A nanobody against a Pseudomonas DUF7673 domain

Nonpolar side chains shed water readily but need a partner of matching shape, while backbone groups and charges give up water only at a price. A site on the DUF7673 domain-containing protein from Pseudomonas poses both problems, with helices rich in leucine and isoleucine beside loops and acidic residues. All structures and changes in binding described here come from prediction, not measurement.

The target sequence is: MAKGVKPAPLREIDIDDDVLSCLNQLVAAAISGTQSAEPVAAFLMAWHDAERHGGFDFSELPRMQPAARQAAVKLFGWLSENPVTPGDLGLDIIFQAIGTRWAY

The starting nanobody is: EVQLVESGGGLVQPGGSLRLSCAASGFTFSRYNMAWFRQAPGKEREFVAESNVLLIPIYGASVVGRFTMSRDDSKNTVYLQMNSLRAEDTAVYYCAARRIGAGSPGFQYWGQGTLVTVSS

Predicted structure:
């Protein structure tokens, strides 16, 4: 039975413009429909909901464009200091859309 | 204090077009995800479109290809261009806002709504 758990109230998180730009690049790549979109979507979905979508396989990195790999590294570094989910940032709708697109 | 005011609703024939506006005040617009939802009588509120801080618009499946959302940060306004309207698009349309990083699920600010009726 779900406990009706809601996370404790979170502090406001002020995401850097550079990190937001990296996130924009990754999301745009994930929804682009190109062959490289799949590994980027997997990276984002592992952050969003690994229970449903699984983790990200590091052997997939060569399938990502170099710019996407660089953006992923910057985002991950920021997350190491700001451990939040896409939902905590108010991005749950676009991340759910990505997950639906790549659920297969 | 945040306020959202929708406008542009009205009566339109099937196949027609209508443009909704949502004027926002009381916040720095560029840090907010803005969205449109709709609710027809007796139905649950349905997601229509989102213009997020990533500037990548997302649409509900029932409207993709027919509706286009845009935002004008200089006027603190978002728009919903609705084309190829159908009877099932009849609903009250709500503008909603959520600050990025607010730490709460869902949208915290809602307008009063504007009625769109698609009828012969």
């Amino acid at each position: 039975m779900a406990k009706g758990v809601k996370p404790a109230p979170l502090r406001e998180i002020d995401i850097d413009d550079d990190v937001l730009s990296c996130l924009n690049q990754l999301v745009a790549a994930a929804i682009s429909g190109t062959q490289s979109a799949e590994p980027v979507a997997a990276f984002l979905m592992a952050w969003h909901d690994a229970e449903r979508h699984g983790g990200f396989d590091f052997s997939e990195l060569p399938r990502m464009q170099p710019a996407a790999r660089q953006a992923a590294v910057k985002l991950f570094g920021w997350l190491s200091e700001n451990p939040v989910t896409p939902g905590d940032l108010g991005l749950d709708i676009i991340f759910q859309a990505i997950g639906t697109r790549w659920a297969y | 204090e945040v306020q959202l005011v929708e406008s542009g609703g009205g009566l339109v024939q099937p196949g027609g077009s209508l443009r909704l506006s949502c004027a926002a005040s009381g916040f720095t617009f560029s840090r907010y995800n803005m969205a449109w939802f709709r609710q027809a009588p007796g139905k649950e509120r349905e997601f229509v479109a989102e213009s997020n801080v990533l500037l990548i618009p997302i649409y509900g499946a029932s409207v993709v290809g027919r509706f286009t959302m845009s935002r004008d940060d200089s006027k603190n306004t978002v728009y919903l261009q609705m084309n190829s309207l159908r009877a099932e698009d009849t609903a009250v349309y709500y503008c909603a806002a959520r600050r990025i990083g607010a730490g709460s699920p869902g949208f915290q600010y809602w307008g009063q709504g504007t009625l769109v009726t698609v009828s012969s």

Numbering runs sequentially along each chain, not by an antibody scheme. The binder's CDR2 lies against the target's helices, while CDR1 and CDR3 make hydrogen bonds and salt bridges nearby. Each variant mutates the parent, the best binder so far.

After R98K/G101L, the binder is predicted to hold the target more loosely than the parent does. The parent's Arg98 pairs with target Asp92 and hydrogen-bonds to the Gly90 backbone, while its Gly101 makes backbone hydrogen bonds with target Ile13 and Leu89. The variant has no reliable pose to show what becomes of these.

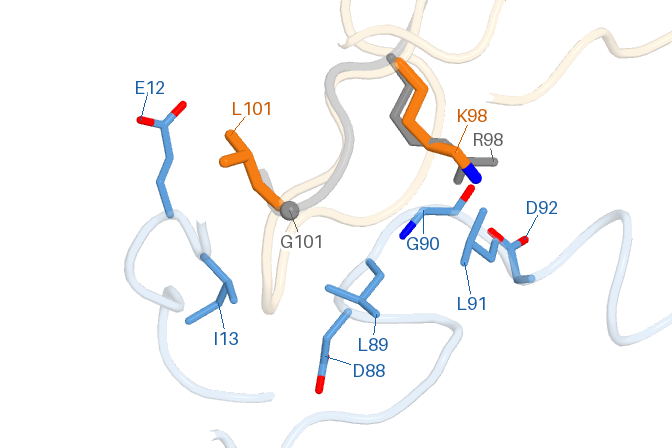
R98K/G101L laid onto the parent's pose near target Ile13, Leu89, Gly90 and Asp92, with old side chains gray, new ones orange and target residues blue. In every panel, a dashed line is a polar contact in that particular model; some don't hold up in repeat predictions, and the text doesn't count them.

The G101L variant is expected to engage the target less strongly than the parent. Again the pose is uncertain. Leucine is bulkier and less flexible than glycine and may, in this parent, disturb the loop's backbone pairing.

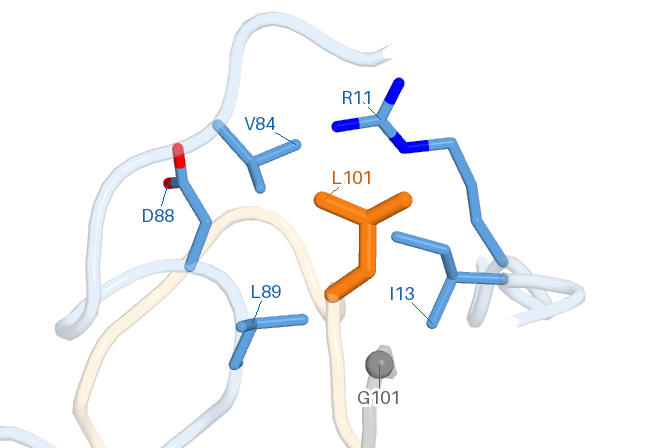
G101L near target Ile13, Asp88 and Leu89.

Predicted binding after L54W is weaker. The binder's Leu54 sits among target Leu20, Leu23, Asn24, Val27 and Leu91, with a backbone hydrogen bond to Asn24. No dependable pose emerges, but an indole ring is plausibly too large for this space.

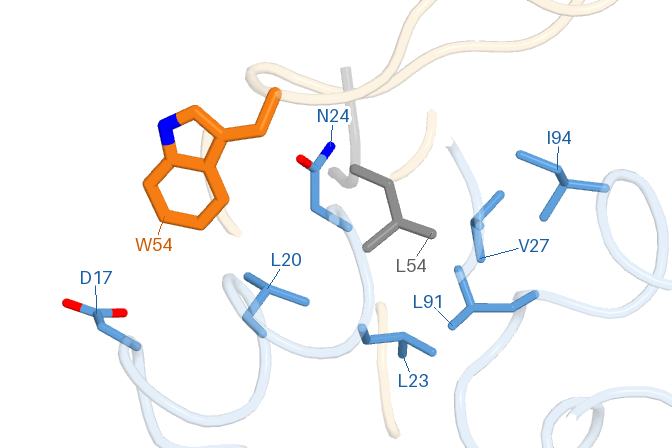
L54W laid onto the parent's pose among target Leu20, Leu23, Val27 and Leu91.

In the calculations, R98Q appears to boost binding. Gln98 still rests on target Gly90 but gives up arginine's hydrogen bond and its salt bridge to Asp92, and binder Leu54 loses contact with Leu20 and Asn24. These losses do not explain the gain, though a neutral amide may cost less to take out of water. This variant becomes the parent.

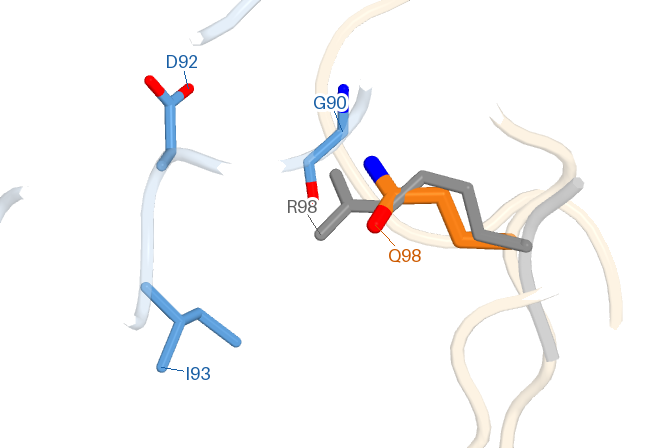
R98Q beside target Gly90, Asp92 and Ile93.

L54N/R99N/G101M in the binder greatly weakens modelled binding. The mutations put an amide in Leu54's nonpolar niche, remove the charge with which Arg99 pairs with target Glu12, and add bulk to CDR3. With no trustworthy pose, their effects cannot be separated.

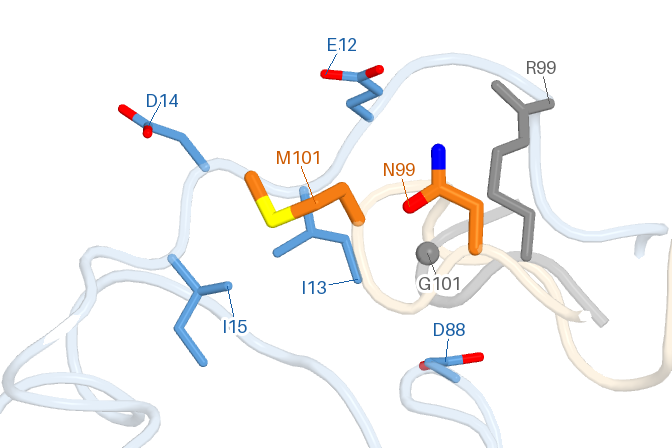
R99N and G101M near target Glu12, Ile13 and Asp88.

The sequence containing L54I/G103R/F107G is predicted to bind more loosely. The binder settles differently, with Ile54 on target Leu89, away from the Leu23, Val27 and Leu91 that leucine touched. Arg103 only grazes the target, and Gly107 cannot cover target Ile93 as phenylalanine did. Lost packing at either 54 or 107 could account for the result.

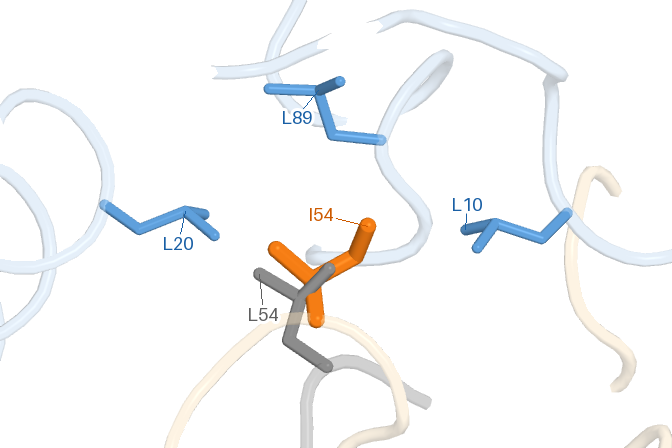
L54I, with the parent laid onto the new pose, near target Leu10, Leu20 and Leu89.

After R31L/R99P/G101E, the binder is expected to grip far more loosely than the parent. The parent's Arg31 pairs with target Asp14 and Asp17, and its Arg99 with Glu12. No clear pose is found, but removing both charges while adding a carboxylate near target Asp88 probably suits this acidic surface poorly.

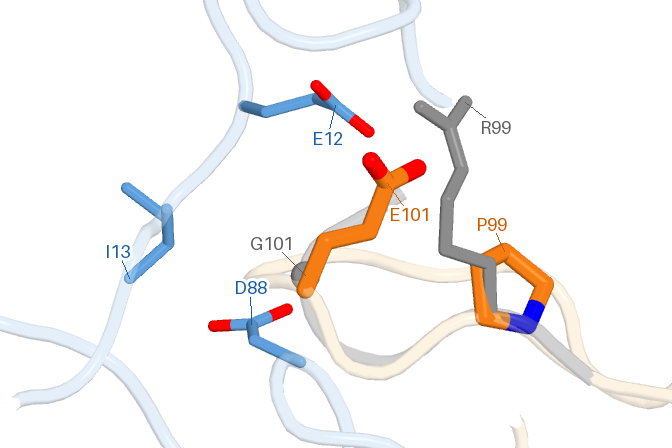
R99P and G101E laid onto the parent's pose near target Glu12, Ile13 and Asp88.

The I56V variant engages the target less strongly in the model. The binder's Ile56 lies on target Asn24, Val27, Ala28 and Ile94. Valine keeps Val27 and Ile94 and picks up Ile31 but loses the other two, and binder Gly101 loses its backbone bond to Asp88. Isoleucine's extra carbon seems to improve the fit against the helices.

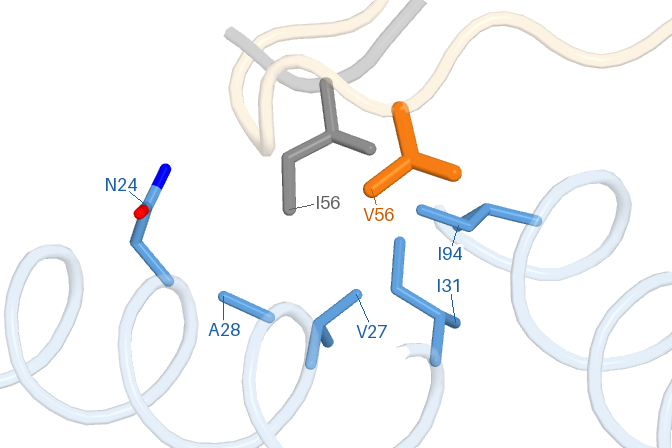
I56V against target Asn24, Val27, Ala28, Ile31 and Ile94.

Computed binding after I56V/R99P/I100N is much weaker, and the pose is unresolved. The drop exceeds that of I56V alone, implicating the CDR3 pair. Proline removes the salt bridge to target Glu12 and constrains the loop, while asparagine is a poor substitute for isoleucine against target Leu89.

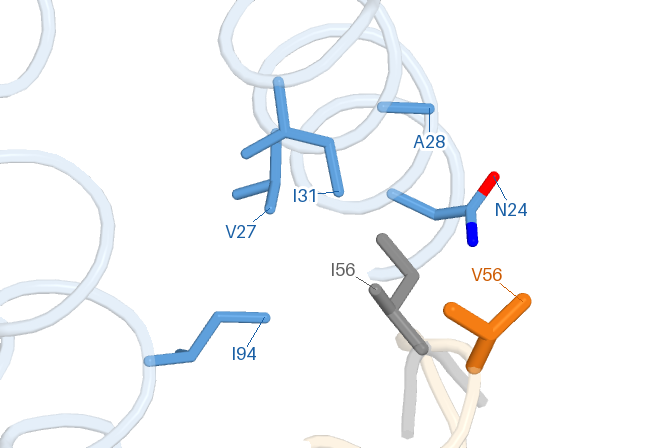
I56V laid onto the parent's pose near target Val27, Ala28 and Ile94.

By prediction, V53I/R99K/G101L appears to strengthen binding. Leu101 packs against target Ile13, Asp88 and Leu89, keeping glycine's backbone bond to Asp88 but not to Ile13. Ile53 brushes a wider nonpolar patch than valine did, and Lys99 makes no lasting contact, so the Glu12 salt bridge goes. The new packing may outweigh that loss, but G101L alone lowered predicted binding earlier, so its value evidently depends on the residues at 53, 98 or 99. All three mutations are carried forward.

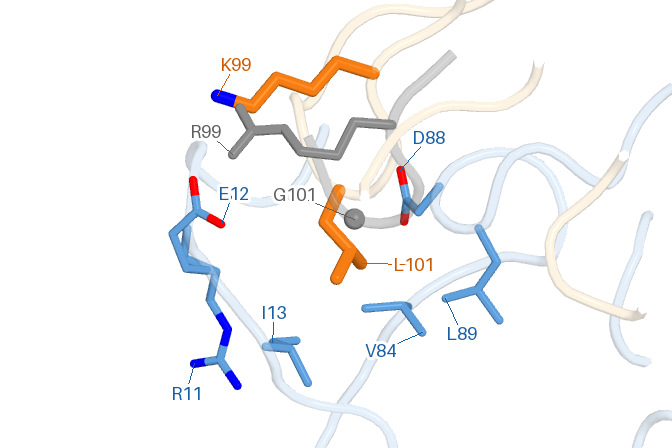
R99K and G101L near target Glu12, Ile13, Asp88 and Leu89.

L54E/I56L in the binder sharply reduces expected binding. No convincing pose remains. Glutamate would bring a charge among target Leu23, Val27 and Leu91, a likely penalty, while leucine changes the branching that Ile56 presents to target Ala28 and Ile94.

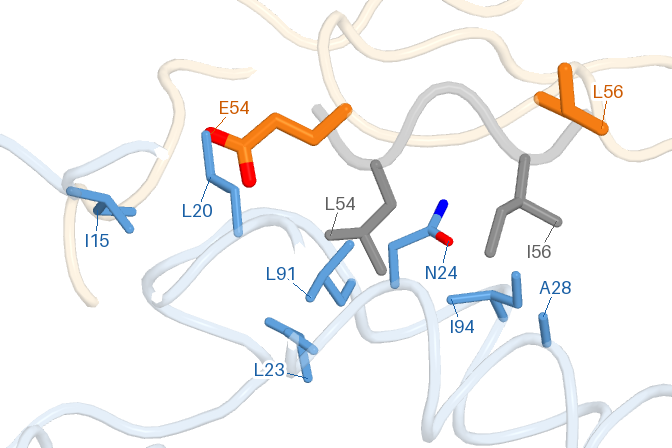
L54E/I56L laid onto the parent's pose near target Leu23, Asn24, Leu91 and Ile94.

The sequence containing N33T/A102D binds more tightly in the prediction. Thr33, like asparagine, touches target Gly90 and hydrogen-bonds to its backbone. Asp102 skims target Leu10, as alanine did, and also Arg11, whose charge may attract it. Binder Arg31 and Gln98 gain hydrogen bonds to the target backbone at Ile13 and Gly87, respectively. The benefit may be indirect, and both mutations pass into the parent.

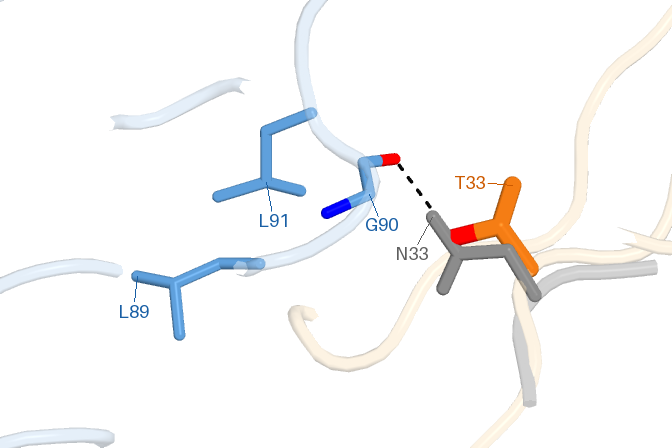
N33T beside target Leu89, Gly90 and Leu91.

After R31L/L54Y, the binder's predicted hold is far looser than the parent's. Leucine cannot replace Arg31's hydrogen bonds to the target backbone at Arg11 and Ile13, and tyrosine may crowd position 54, as suspected for tryptophan. The pose is too uncertain to distinguish these causes.

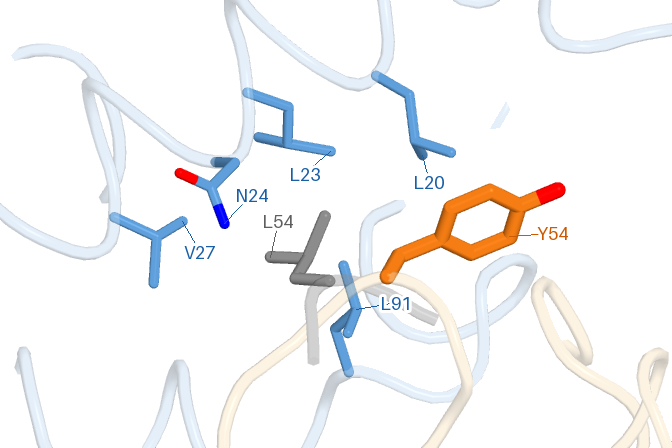
L54Y laid onto the parent's pose among target Leu23, Asn24, Val27 and Leu91.

The I100Y/D102Y variant is modelled to engage the target about as strongly as the parent. Tyr100 keeps contact with target Leu89, adds Ile13 and Gly90, and pairs with the Ile13 backbone. Tyr102 spreads over target Arg11 to Ile13 and Asn82 to Val84, hydrogen-bonding to Arg11 and Asn82. Binder Arg31, Thr33 and Ile56 each lose a contact, perhaps offsetting the larger footprint. The parent is retained.

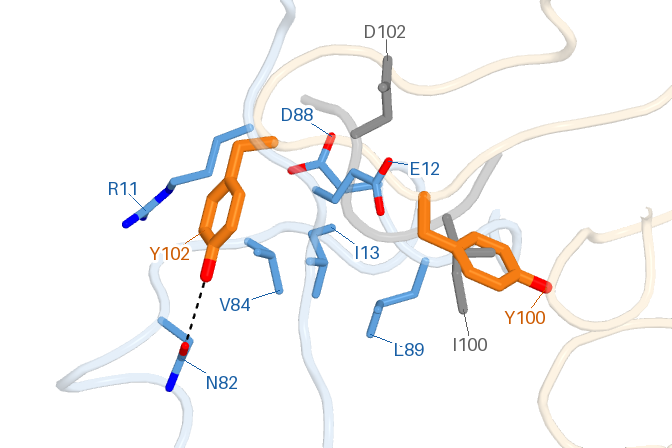
I100Y/D102Y, with the parent laid onto the new pose, near target Arg11, Ile13, Asn82 and Leu89.

Predicted binding after I56F/I100F is far weaker. Phe56 trades target Asn24 for Ile31, Phe100 reaches Ile13 much as tyrosine did, and binder Leu101 loses its backbone bond to Arg11. The contacts do not explain so large a drop. Since a ring at 100 was tolerated in the previous variant, a poor fit at 56 is the likelier, though untested, cause.

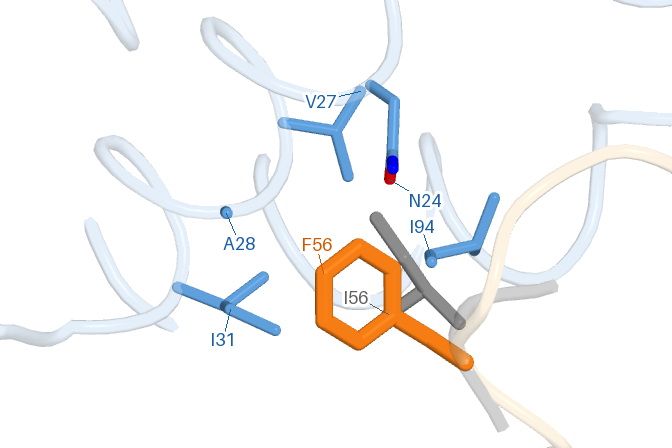
I56F against target Val27, Ala28, Ile31 and Ile94.

In the model, Q98I/L101T/G103F appears to compromise binding severely, and no pose is well defined. Isoleucine cannot make Gln98's hydrogen bond to target Gly87. Threonine offers less nonpolar surface than Leu101, which in the parent touches target Leu10, Ile13, Ile15, Asp88 and Leu89. Phenylalanine adds bulk near Leu10. Any of these could contribute.

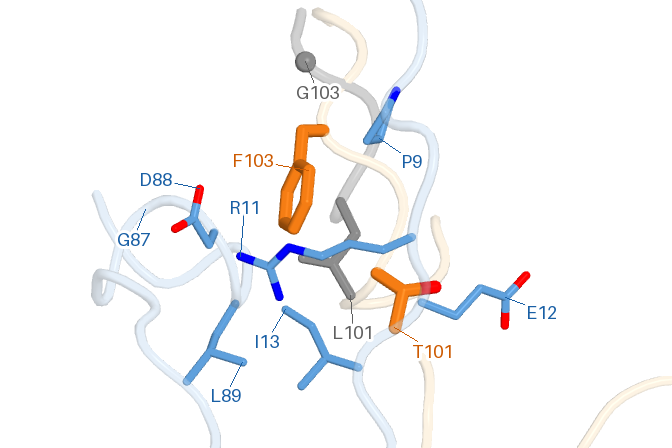
L101T and G103F near target Pro9, Ile13, Asp88 and Leu89.

The best design carries N33T/V53I/R98Q/R99K/G101L/A102D. It is predicted to bind far better than the starting nanobody, through a confidently modelled interface.

Its sequence is: EVQLVESGGGLVQPGGSLRLSCAASGFTFSRYTMAWFRQAPGKEREFVAESNILLIPIYGASVVGRFTMSRDDSKNTVYLQMNSLRAEDTAVYYCAAQKILDGSPGFQYWGQGTLVTVSS

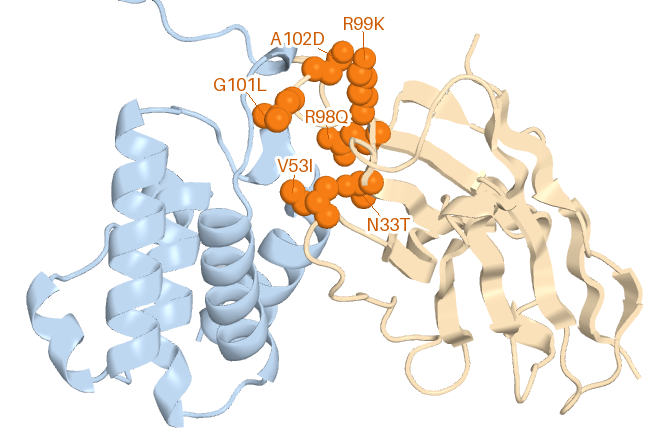
The final complex, with the target pale blue, the binder pale orange and side chains that differ from the start as orange spheres.

For this target, the predictions favor closely fitted aliphatic side chains on the helices. The binder's Leu54 sits against target Leu23, Val27 and Leu91, and its Ile56 against Val27, Ala28 and Ile94, flanked by Ile53 and Ile58, while Phe47 and Phe107 cover target Ile93. In CDR3, Ile100 rests on target Leu89, and Leu101, favored only in company with the changes at 53, 98 and 99, packs between Leu89 and Ile13.

Around this packing, the predictions favor hydrogen-bond donors for the target's backbone: Arg31 for Arg11 and Ile13, Thr33 for Gly90, and Gln98 for Gly87. The starting salt bridges seem dispensable, and extra aromatic contact need not help. They disfavor tryptophan at 54 and valine at 56 and, on evidence from combined mutations only, other replacements at those positions, leucine at 31, proline at 99 and polar side chains at 100 or 101 that offer little nonpolar surface.